Mutating a minibinder against a response regulatory domain protein

The target is a response regulatory domain-containing protein from Alphaproteobacteria.

Target sequence: MSLPVPACPPDTELPDAIVRKTVLVIDDDITHRAVICRVADRAGFAAIGAETVEDAELLLGSHQFDCVTLDISLGARSGYDVLKALAKLGFDKPVLIVSGLDVAACRDAAEAARRLALDAVDPLQKPIDPAALRVRLDAARRRPGHIAV

Starting binder sequence: MKFRIYKYSDNVAYFYIDGRKFILRLPRRDEYAVDHRDLFIRILENANPKNVDRIIEIIKRELSQFLPVDADIDEVMEKIRKALKEQ

Folding the sequences together gives this model.
């Protein structure tokens, strides 16, 4: 039995429900972004995508994300610009680097993030294995670096 | 301006702008659809006159992946844009 959509919803303000943790998915490929967003949803995150560094910077200034996934090969600007922006903001939540680049480039990006004092977790190469991505997102969701005051 | 968002179910939200109700219906959640309405609402609540135009463009792009909606999403977002810029 499915629940009907009410004809006249209540006029009360939207209740403060349990808030899902959030992830910013930074990737200029619409298909890859959609896959990551789907896995993030199943791992208990709400996700929003950013195609460019500029959009990522804007969203990072508008919301405190609990996790970021970053394609280091991002468009006209390097994904390294995103790492610098995260560091400037003092971002202390997990950063997952995802890239179609070779293993050495992925490792180098993760090390650069760590030198910026970011919490860079083990990176992933594309094509993304959904199971491997899910494991990393589950771990990120459980990390305690986002205590509400 | 009074701006209030009411989430009624996984795929239905109501927006109140100065007492007038607007209904947003997203496709039902399925294996290919991702429902991020709670996050989008929170980002809109933090928007300000300087960034609201670009934030609305980003959210419209994200929402277009879930078409169709019962309400004209462009009309709703334009009313939100105007309300936030007049604050």
């Amino acid at each position: 039995m499915s629940l009907p959509v009410p004809a006249c919803p209540p006029d009360t303000e939207l209740p403060d429900a349990i808030v899902r943790k959030t992830v910013l998915v930074i990737d200029d490929d619409i298909t890859h972004r959609a896959v990551i967003c789907r896995v993030a949803d199943r791992a208990g995150f709400a996700a929003i995508g950013a195609e460019t560094v500029e959009d990522a910077e804007l969203l990072l200034g508008s919301h405190q994300f609990d996790c970021v996934t970053l394609d280091i090969s991002l468009g006209a600007r390097s994904g390294y610009d995103v790492l610098k922006a995260l560091a400037k903001l003092g971002f202390d939540k997990p950063v997952l680097i995802v890239s179609g680049l070779d293993v050495a480039a992925c490792r180098d990006a993760a090390e650069a993030a760590r030198r910026l004092a970011l919490d860079a977790v083990d990176p992933l190469q594309k094509p993304i294995d959904p199971a491997a991505l899910r494991v990393r997102l589950d771990a990120a969701r459980r990390r305690p670096g986002h205590i509400a005051v | 301006m009074k701006f209030r968002i009411y989430k009624y179910s996984d795929n239905v939200a109501y927006f109140y702008i100065d007492g007038r109700k607007f209904i947003l219906r997203l496709p039902r959640r399925d294996e290919y659809a991702v429902d991020h309405r709670d996050l989008f609402i929170r980002i809109l609540e933090n928007a300000n006159p300087k960034n609201v135009d670009r934030i609305i463009e980003i959210i419209k792009r994200e929402l277009s992946q879930f078409l169709p909606v019962d309400a004209d999403i462009d009309e709703v977002m334009e009313k939100i844009r105007k309300a936030l810029k007049e604050q």

Every structure and every effect on binding here is computed, not measured.

Is there any binding benefit from D30E/L39R? None: it is predicted to be a severe liability, and we keep the starting design. The binder's Asp30 lies in a loop with no steady contact, but Leu39, in its first helix, nestles among the target's Thr22, Ala46, Ala47, Ile48, His63 and Phe65. The mutant cannot be placed reliably on the target, plausibly because this largely nonpolar patch suits a charged arginine poorly.

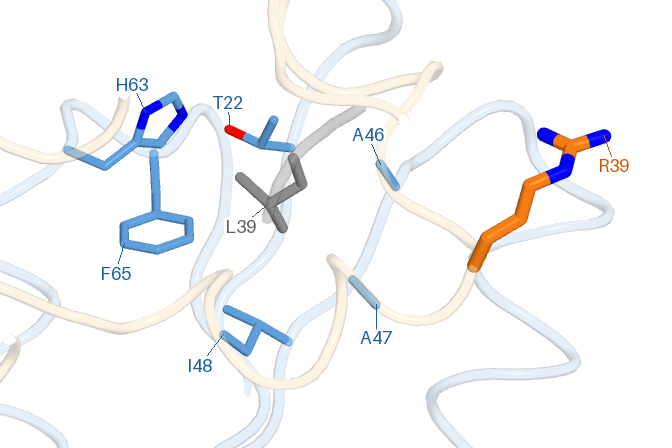
L39R laid onto the earlier pose near target Ala46, Ile48 and Phe65, with the old side chain gray, the new one orange and target residues blue. Only one of the repeated predictions is pictured each time, with dashes for its possible hydrogen bonds; the discussion ignores those that don't recur across predictions.

Can R4Y/I58R be regarded as beneficial for engaging the target? No, it is predicted to be highly detrimental and is dropped. The binder's Arg4, in the first strand, has no steady partner, while Ile58, in the second helix, rests against target Asp55 and Leu59. Arginine may be too bulky there, but with two mutations and no trustworthy pose, that is a guess.

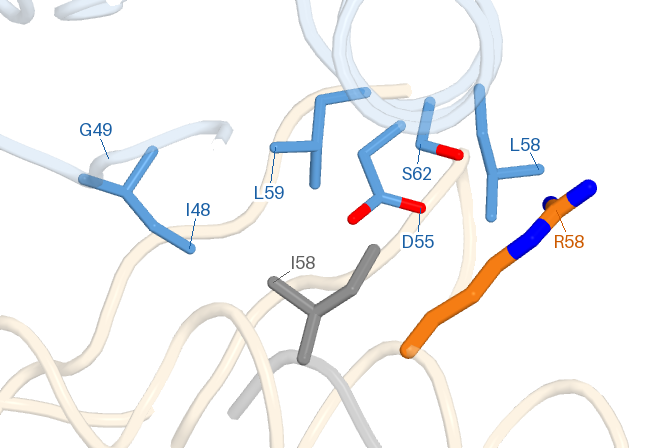
I58R laid onto the earlier pose near target Asp55 and Leu59.

How would we sum up the binding consequence of I5V/R61K? Predicted binding is unaltered, so we stay with the starting design. Neither isoleucine nor valine at binder position 5 holds a contact. In the second helix, Arg61 forms salt bridges with target Glu51 and Asp55 and hydrogen-bonds to the Gly49 backbone, but sits near the like charge of Arg33. Lysine keeps only the Glu51 bridge, so lost attraction and relieved repulsion may cancel.

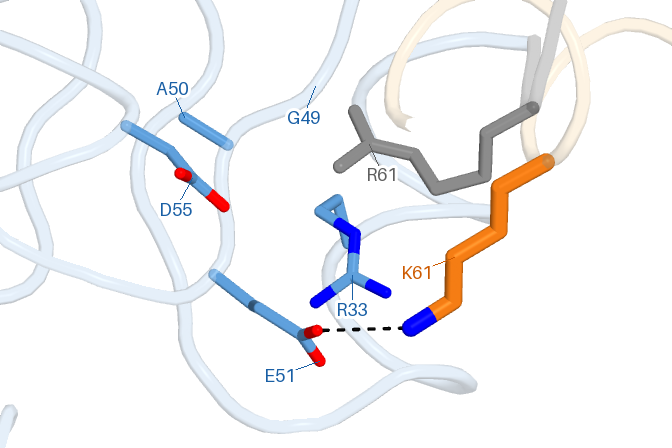
R61K with target Arg33, Gly49, Glu51 and Asp55.

What happens to binding when the binder carries R29F/Y32E? It probably stays level, and the pair is not kept. Binder loop position 29 makes no steady contact either way, and Tyr32, in the first helix, only grazes target Arg38, a touch that glutamate loses. Binder Ile55 also lets go of target Leu58, at no evident cost.

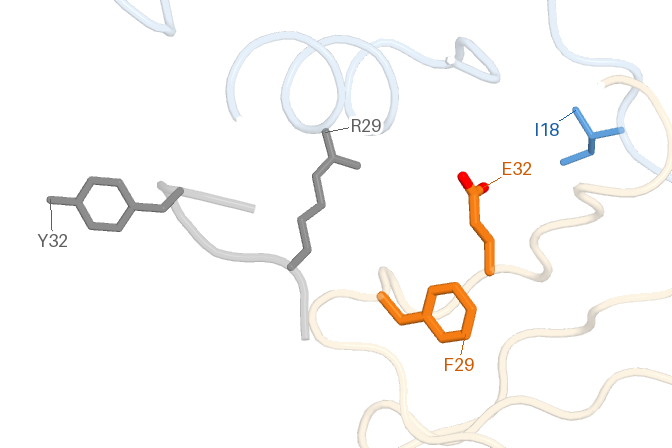
Y32E and R29F near target Ile18, with the old binder laid onto the new pose.

Does I58K/I59M bring any benefit? No predicted benefit and no harm, so it is set aside. The binder's Lys58 still lies against target Asp55 and Leu59 and adds a hydrogen bond to the Gly49 backbone, so this position can accommodate a positive charge. Met59 packs against target Ile48, which isoleucine hardly reached. Losses elsewhere, including the salt bridge from binder Arg54 to target Asp55, may offset these gains.

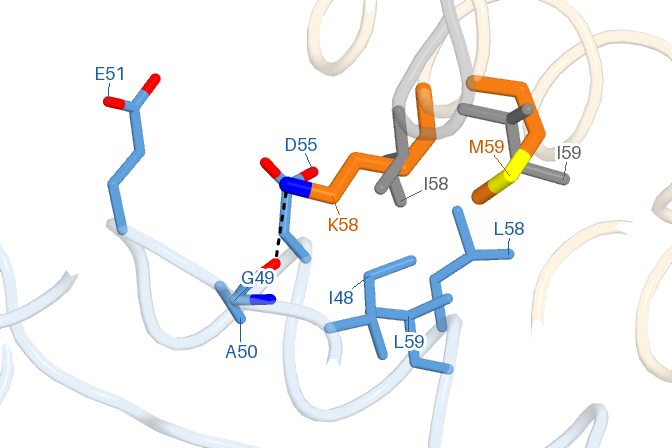
I58K and I59M with target Ile48, Gly49, Asp55 and Leu59.

Can we call R42Q/N46V beneficial? No, it is predicted to be very damaging, and we discard it. In the binder's first helix, Arg42 leans on target His63, and Asn46 hydrogen-bonds to the backbone of target Ser62. Glutamine is shorter than arginine, and valine's side chain cannot hydrogen-bond. Either could explain why the mutant finds no dependable pose.

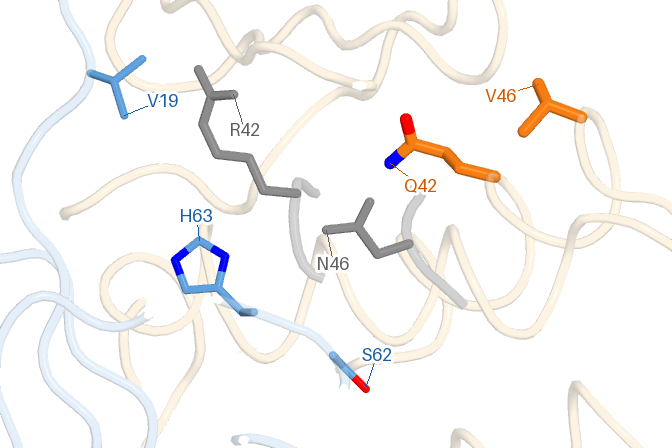
R42Q and N46V laid onto the earlier pose near target Val19, Ser62 and His63.

What is the consequence of Y8L/L39Y/R61I? Predicted binding is greatly reduced, and the starting design stands. The binder's Tyr8 touched target Pro9, Leu39 filled the patch around Ala47 and Ile48, and Arg61 paired with Glu51 and Asp55. No convincing pose remains. Tyrosine may overfill the leucine's site, and isoleucine cannot form salt bridges, but we cannot separate the three effects.

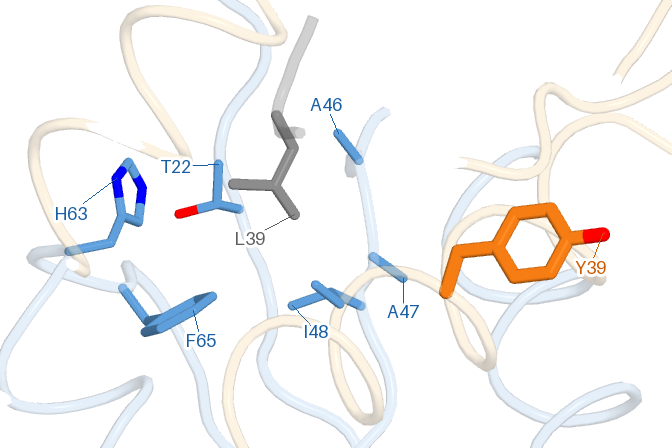
L39Y laid onto the earlier pose near target Thr22, Ile48, His63 and Phe65.

What happens with V12W/H36I? Binding probably holds steady, and we leave these mutations behind. In the binder's second strand, Val12 scarcely reaches target Val5, whereas tryptophan packs against Leu3 and Pro6. In the first helix, Ile36 still touches target Ala47 but gives up histidine's backbone hydrogen bond there and its contact with Ala46. This may be an even trade.

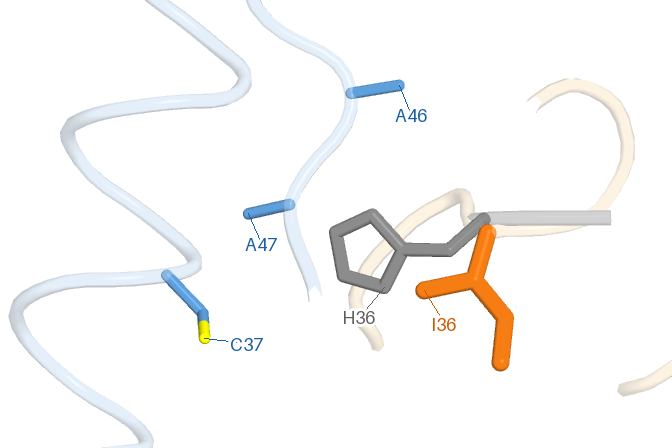
H36I with target Cys37, Ala46 and Ala47.

Is anything gained from D35A/I55L? Yes, a predicted benefit, and this mutant becomes the best design so far. The binder's Asp35, in the first helix, only brushed target Arg20 and Asp41; alanine packs against Arg20. Leu55 touches target Leu58 as isoleucine did. The pose shifts, letting binder Glu31 form a salt bridge with Arg20 and Val34 meet target Ile18. A small, neutral residue at 35 may allow a closer approach, though the two mutations share the credit.

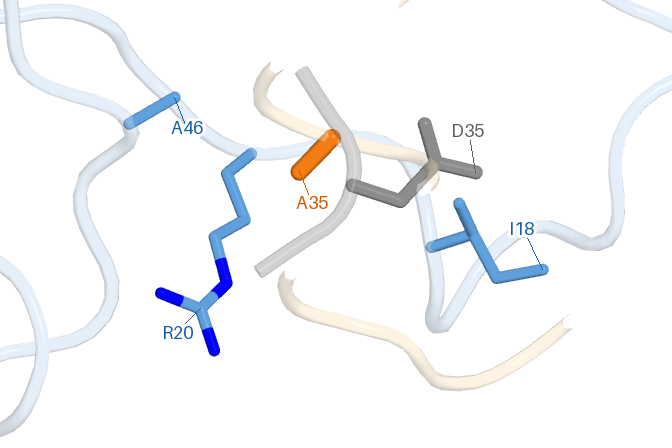
D35A near target Ile18, Arg20 and Ala46, with the old binder laid onto the new pose.

Can Y6K/I58V be counted as beneficial? No, it is predicted to be inconsequential and is not adopted. In the binder's first strand, Tyr6 now lies on target Pro6, Cys8 and Pro9; lysine touches Asp11 instead. As the pose shifts, Val58 keeps target Asp55 and Leu59 and swaps Ile48 for Leu58. A smaller nonpolar residue seems adequate there.

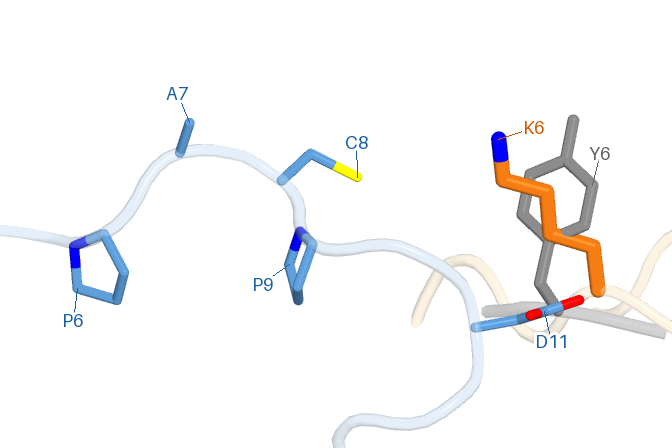
Y6K with target Pro6, Cys8, Pro9 and Asp11.

Where does L55Y/E62M leave binding? It is predicted to be reduced, so the pair is dropped. The binder's Tyr55 actually adds contacts, including hydrogen bonds to target Ser62 and the Leu58 backbone. But Met62, in the same helix, loses glutamate's hydrogen bond to the target's Gly49 backbone while packing against Cys37 and Ile48. The pose moves, and binder Val34 leaves target Ile18. The larger or less polar side chains may unseat the binder.

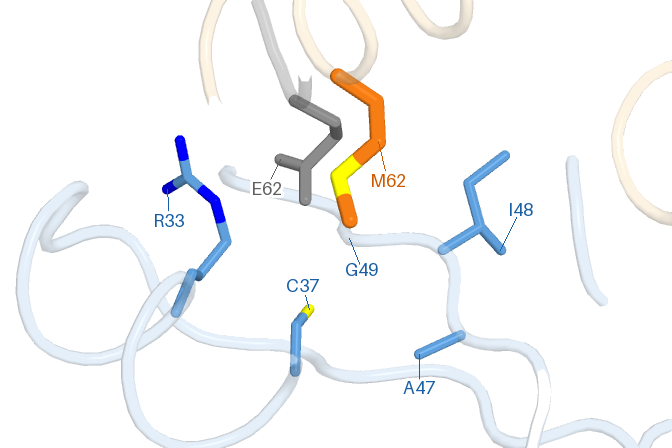
E62M with target Cys37, Ile48 and Gly49.

What happens when the binder carries Y6L/H36F? Binding probably stays level, and neither mutation is kept. Binder Leu6 touches target Glu13 instead of Pro6, Cys8 and Pro9. Phe36 hardly reaches target Ala47 and loses histidine's hydrogen bond. In the shifted pose, binder Tyr14 and Ile23 find target Pro9 and Val5, which may compensate.

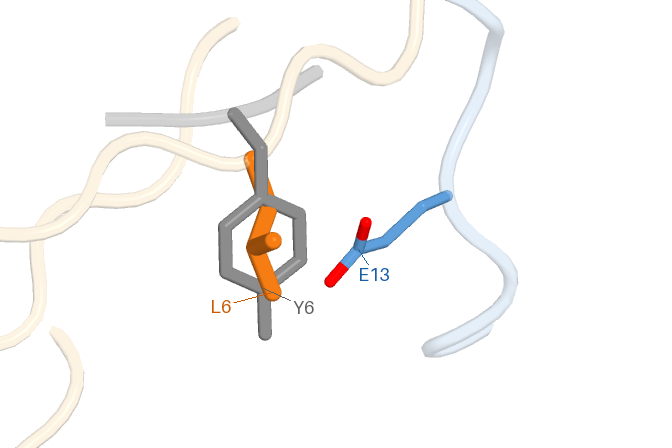
Y6L near target Glu13, with the old binder laid onto the new pose.

Is there any benefit from R4Y/A35E/I59L? None: it is a predicted liability, and we pass over it. The binder's Tyr4 loses the contact arginine now makes with target Cys8, and Leu59 skims Ile48 as isoleucine did. Glu35 still touches target Arg20, but the pose shifts and binder Glu31 loses its salt bridge to that arginine. This fits the idea that position 35 prefers a small, neutral residue, without proving it.

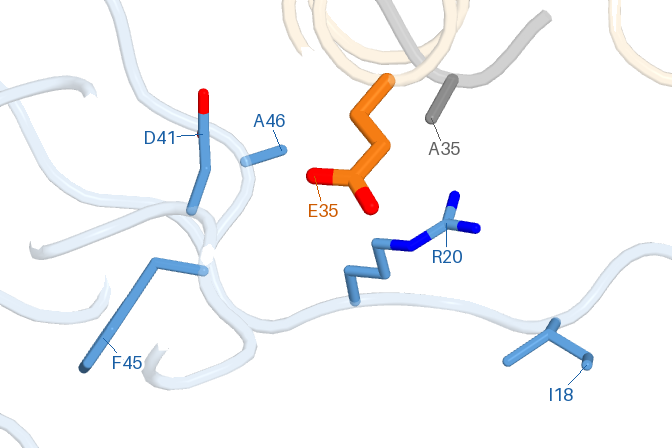
A35E with target Ile18, Arg20 and Asp41.

Can Y6L/N51H/E62S be regarded as beneficial? Yes, it is predicted to help, and it becomes the best design so far. Binder Leu6 keeps target Pro6 and Pro9, and His51, in the second helix, touches target Leu58 as asparagine did. The binder's Ser62 retains the Gly49 backbone hydrogen bond with a much shorter side chain. The pose adjusts, and binder Gln65 gains a hydrogen bond to target Arg33. Serine may let the helix settle better, although no mutant tests it alone.

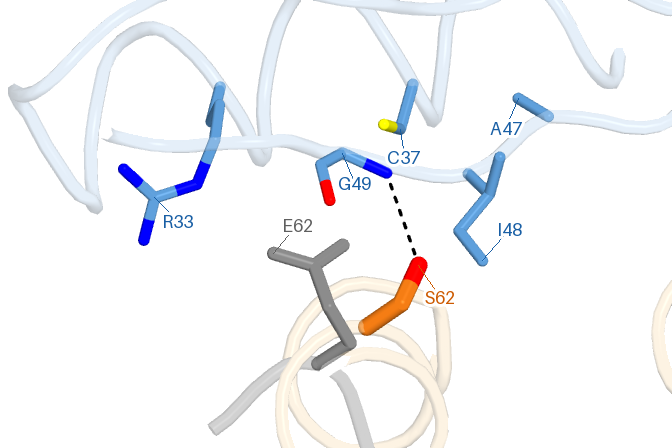
E62S with target Arg33, Ile48 and Gly49.

What is the binding consequence of R29N/Q65E? Predicted binding is enhanced, and this is now the best design so far. Binder position 29 still has no steady contact. Glu65, in the second helix, keeps glutamine's packing against target Ile30 and turns the hydrogen bond with Arg33 into a salt bridge. That charge pairing is the likeliest explanation, though binder Val34 and Asp38 also gain contacts with target Val19 and Ile18.

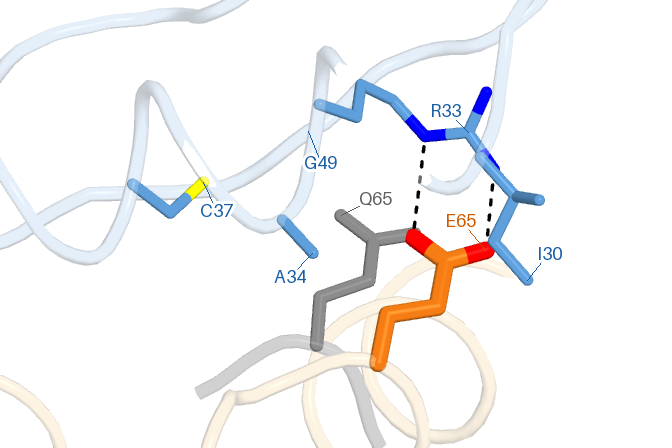
Q65E with target Ile30, Arg33 and Ala34.

What happens with K7R/Y8F/S62H? Binding probably deteriorates, so these are not kept. In the binder's first strand, Lys7 touches target Cys8, while Tyr8 packs against Thr12 and Leu14 and hydrogen-bonds to the Glu13 backbone. Arginine and phenylalanine hold none of these contacts. Binder His62 keeps the Gly49 hydrogen bond and adds one to the target's Ala47 backbone, so the strand's losses are the more visible cause.

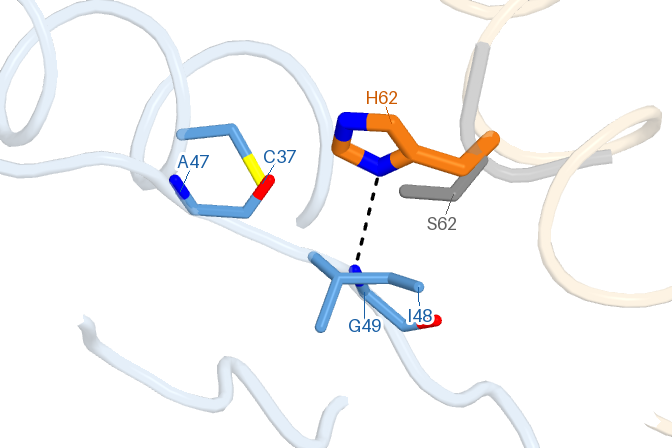
S62H with target Cys37, Ala47, Ile48 and Gly49.

Does I5Q/Y32E offer any benefit? None: the predicted loss is large, and the mutant is discarded. By now the binder's Ile5 pairs backbone to backbone with target Thr12 and packs against Thr12, Glu13 and Leu14; glutamine loses all of this. Binder Glu32 gains a salt bridge to target Arg38 but sits near the like charge of Asp41, which loses its bridge to binder Arg28. Y32E was tolerated earlier, which points toward I5Q, but the pose has since changed and both may contribute.

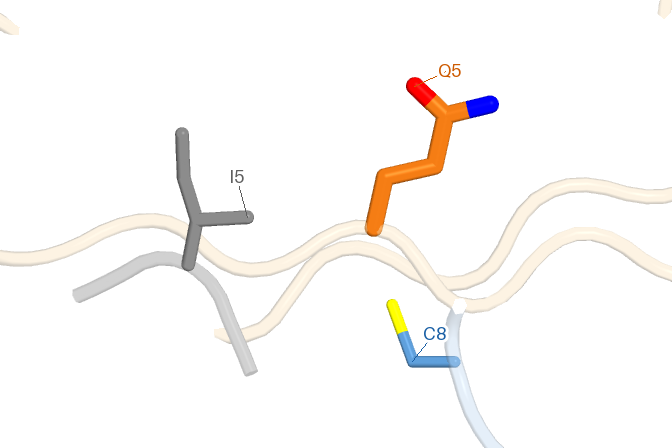
I5Q near target Cys8, with the old binder laid onto the new pose.

Can K7E/R54E/E65D be considered beneficial? No, it is predicted to be detrimental and is dropped. Binder Glu7 loses target Cys8. In the second helix, Glu54 still touches target Leu58 but cannot replace arginine's salt bridge to Asp55. The shorter Asp65 keeps the bridge to target Arg33 but no longer reaches Ile30. Each mutation gives something up, so any could be responsible.

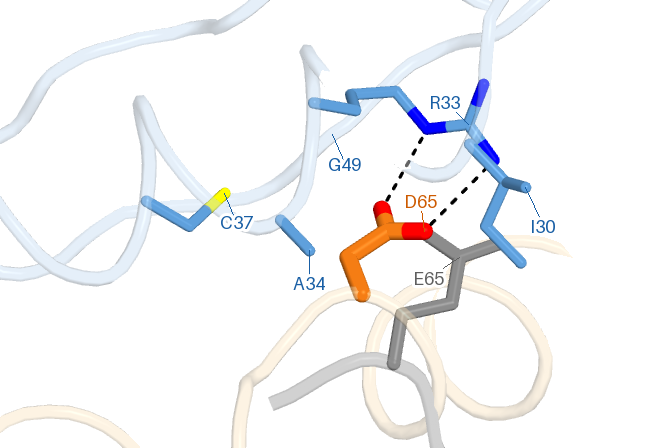
E65D with target Ile30, Arg33 and Ala34.

The best design overall therefore carries Y6L/R29N/D35A/N51H/I55L/E62S/Q65E. It is predicted to bind far better than the start, with a confidently modelled interface.

Final binder sequence: MKFRILKYSDNVAYFYIDGRKFILRLPRNDEYAVAHRDLFIRILENANPKHVDRLIEIIKRSLSEFLPVDADIDEVMEKIRKALKEQ

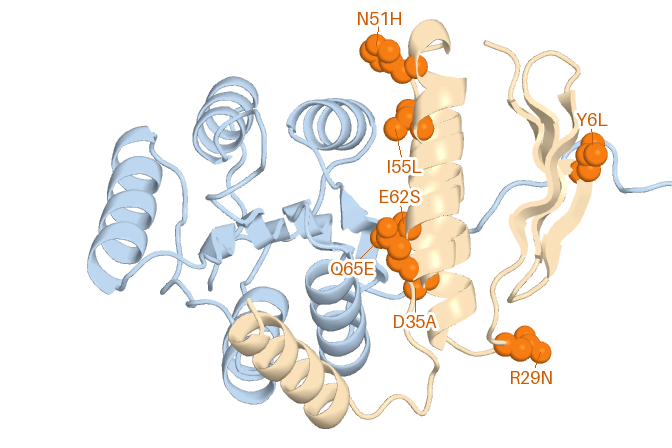
The final complex, with the target pale blue, the binder pale orange and side chains that differ from the start as orange spheres.

So what does this target want? The predictions favor a nonpolar center, with binder Leu39, Phe40 and Ile43 gathered around target Ile48, and Leu55 and Ile58 against Leu59. Around it they favor complementary charges: binder Glu31 for target Arg20, Arg54 for Asp55, Arg61 or lysine for Glu51, and Glu65 for Arg33. They also favor a small, neutral residue at binder position 35 and a hydrogen-bonding one, such as serine, at 62 for the target's Gly49 backbone. Binder Ile5 and Tyr8 hold the target's stretch from Thr12 to Leu14. The third helix, never mutated, lays Ile73, Val76 and Met77 over the surface around target Val35 and Pro130.

The predictions argue against charged or bulky replacements for binder Leu39, arginine at 58, an acid at 35 or 54, and changing Arg42 and Asn46 together. They also discourage giving up the first strand's contacts once formed. Because every mutant combines mutations, each of these preferences remains an inference.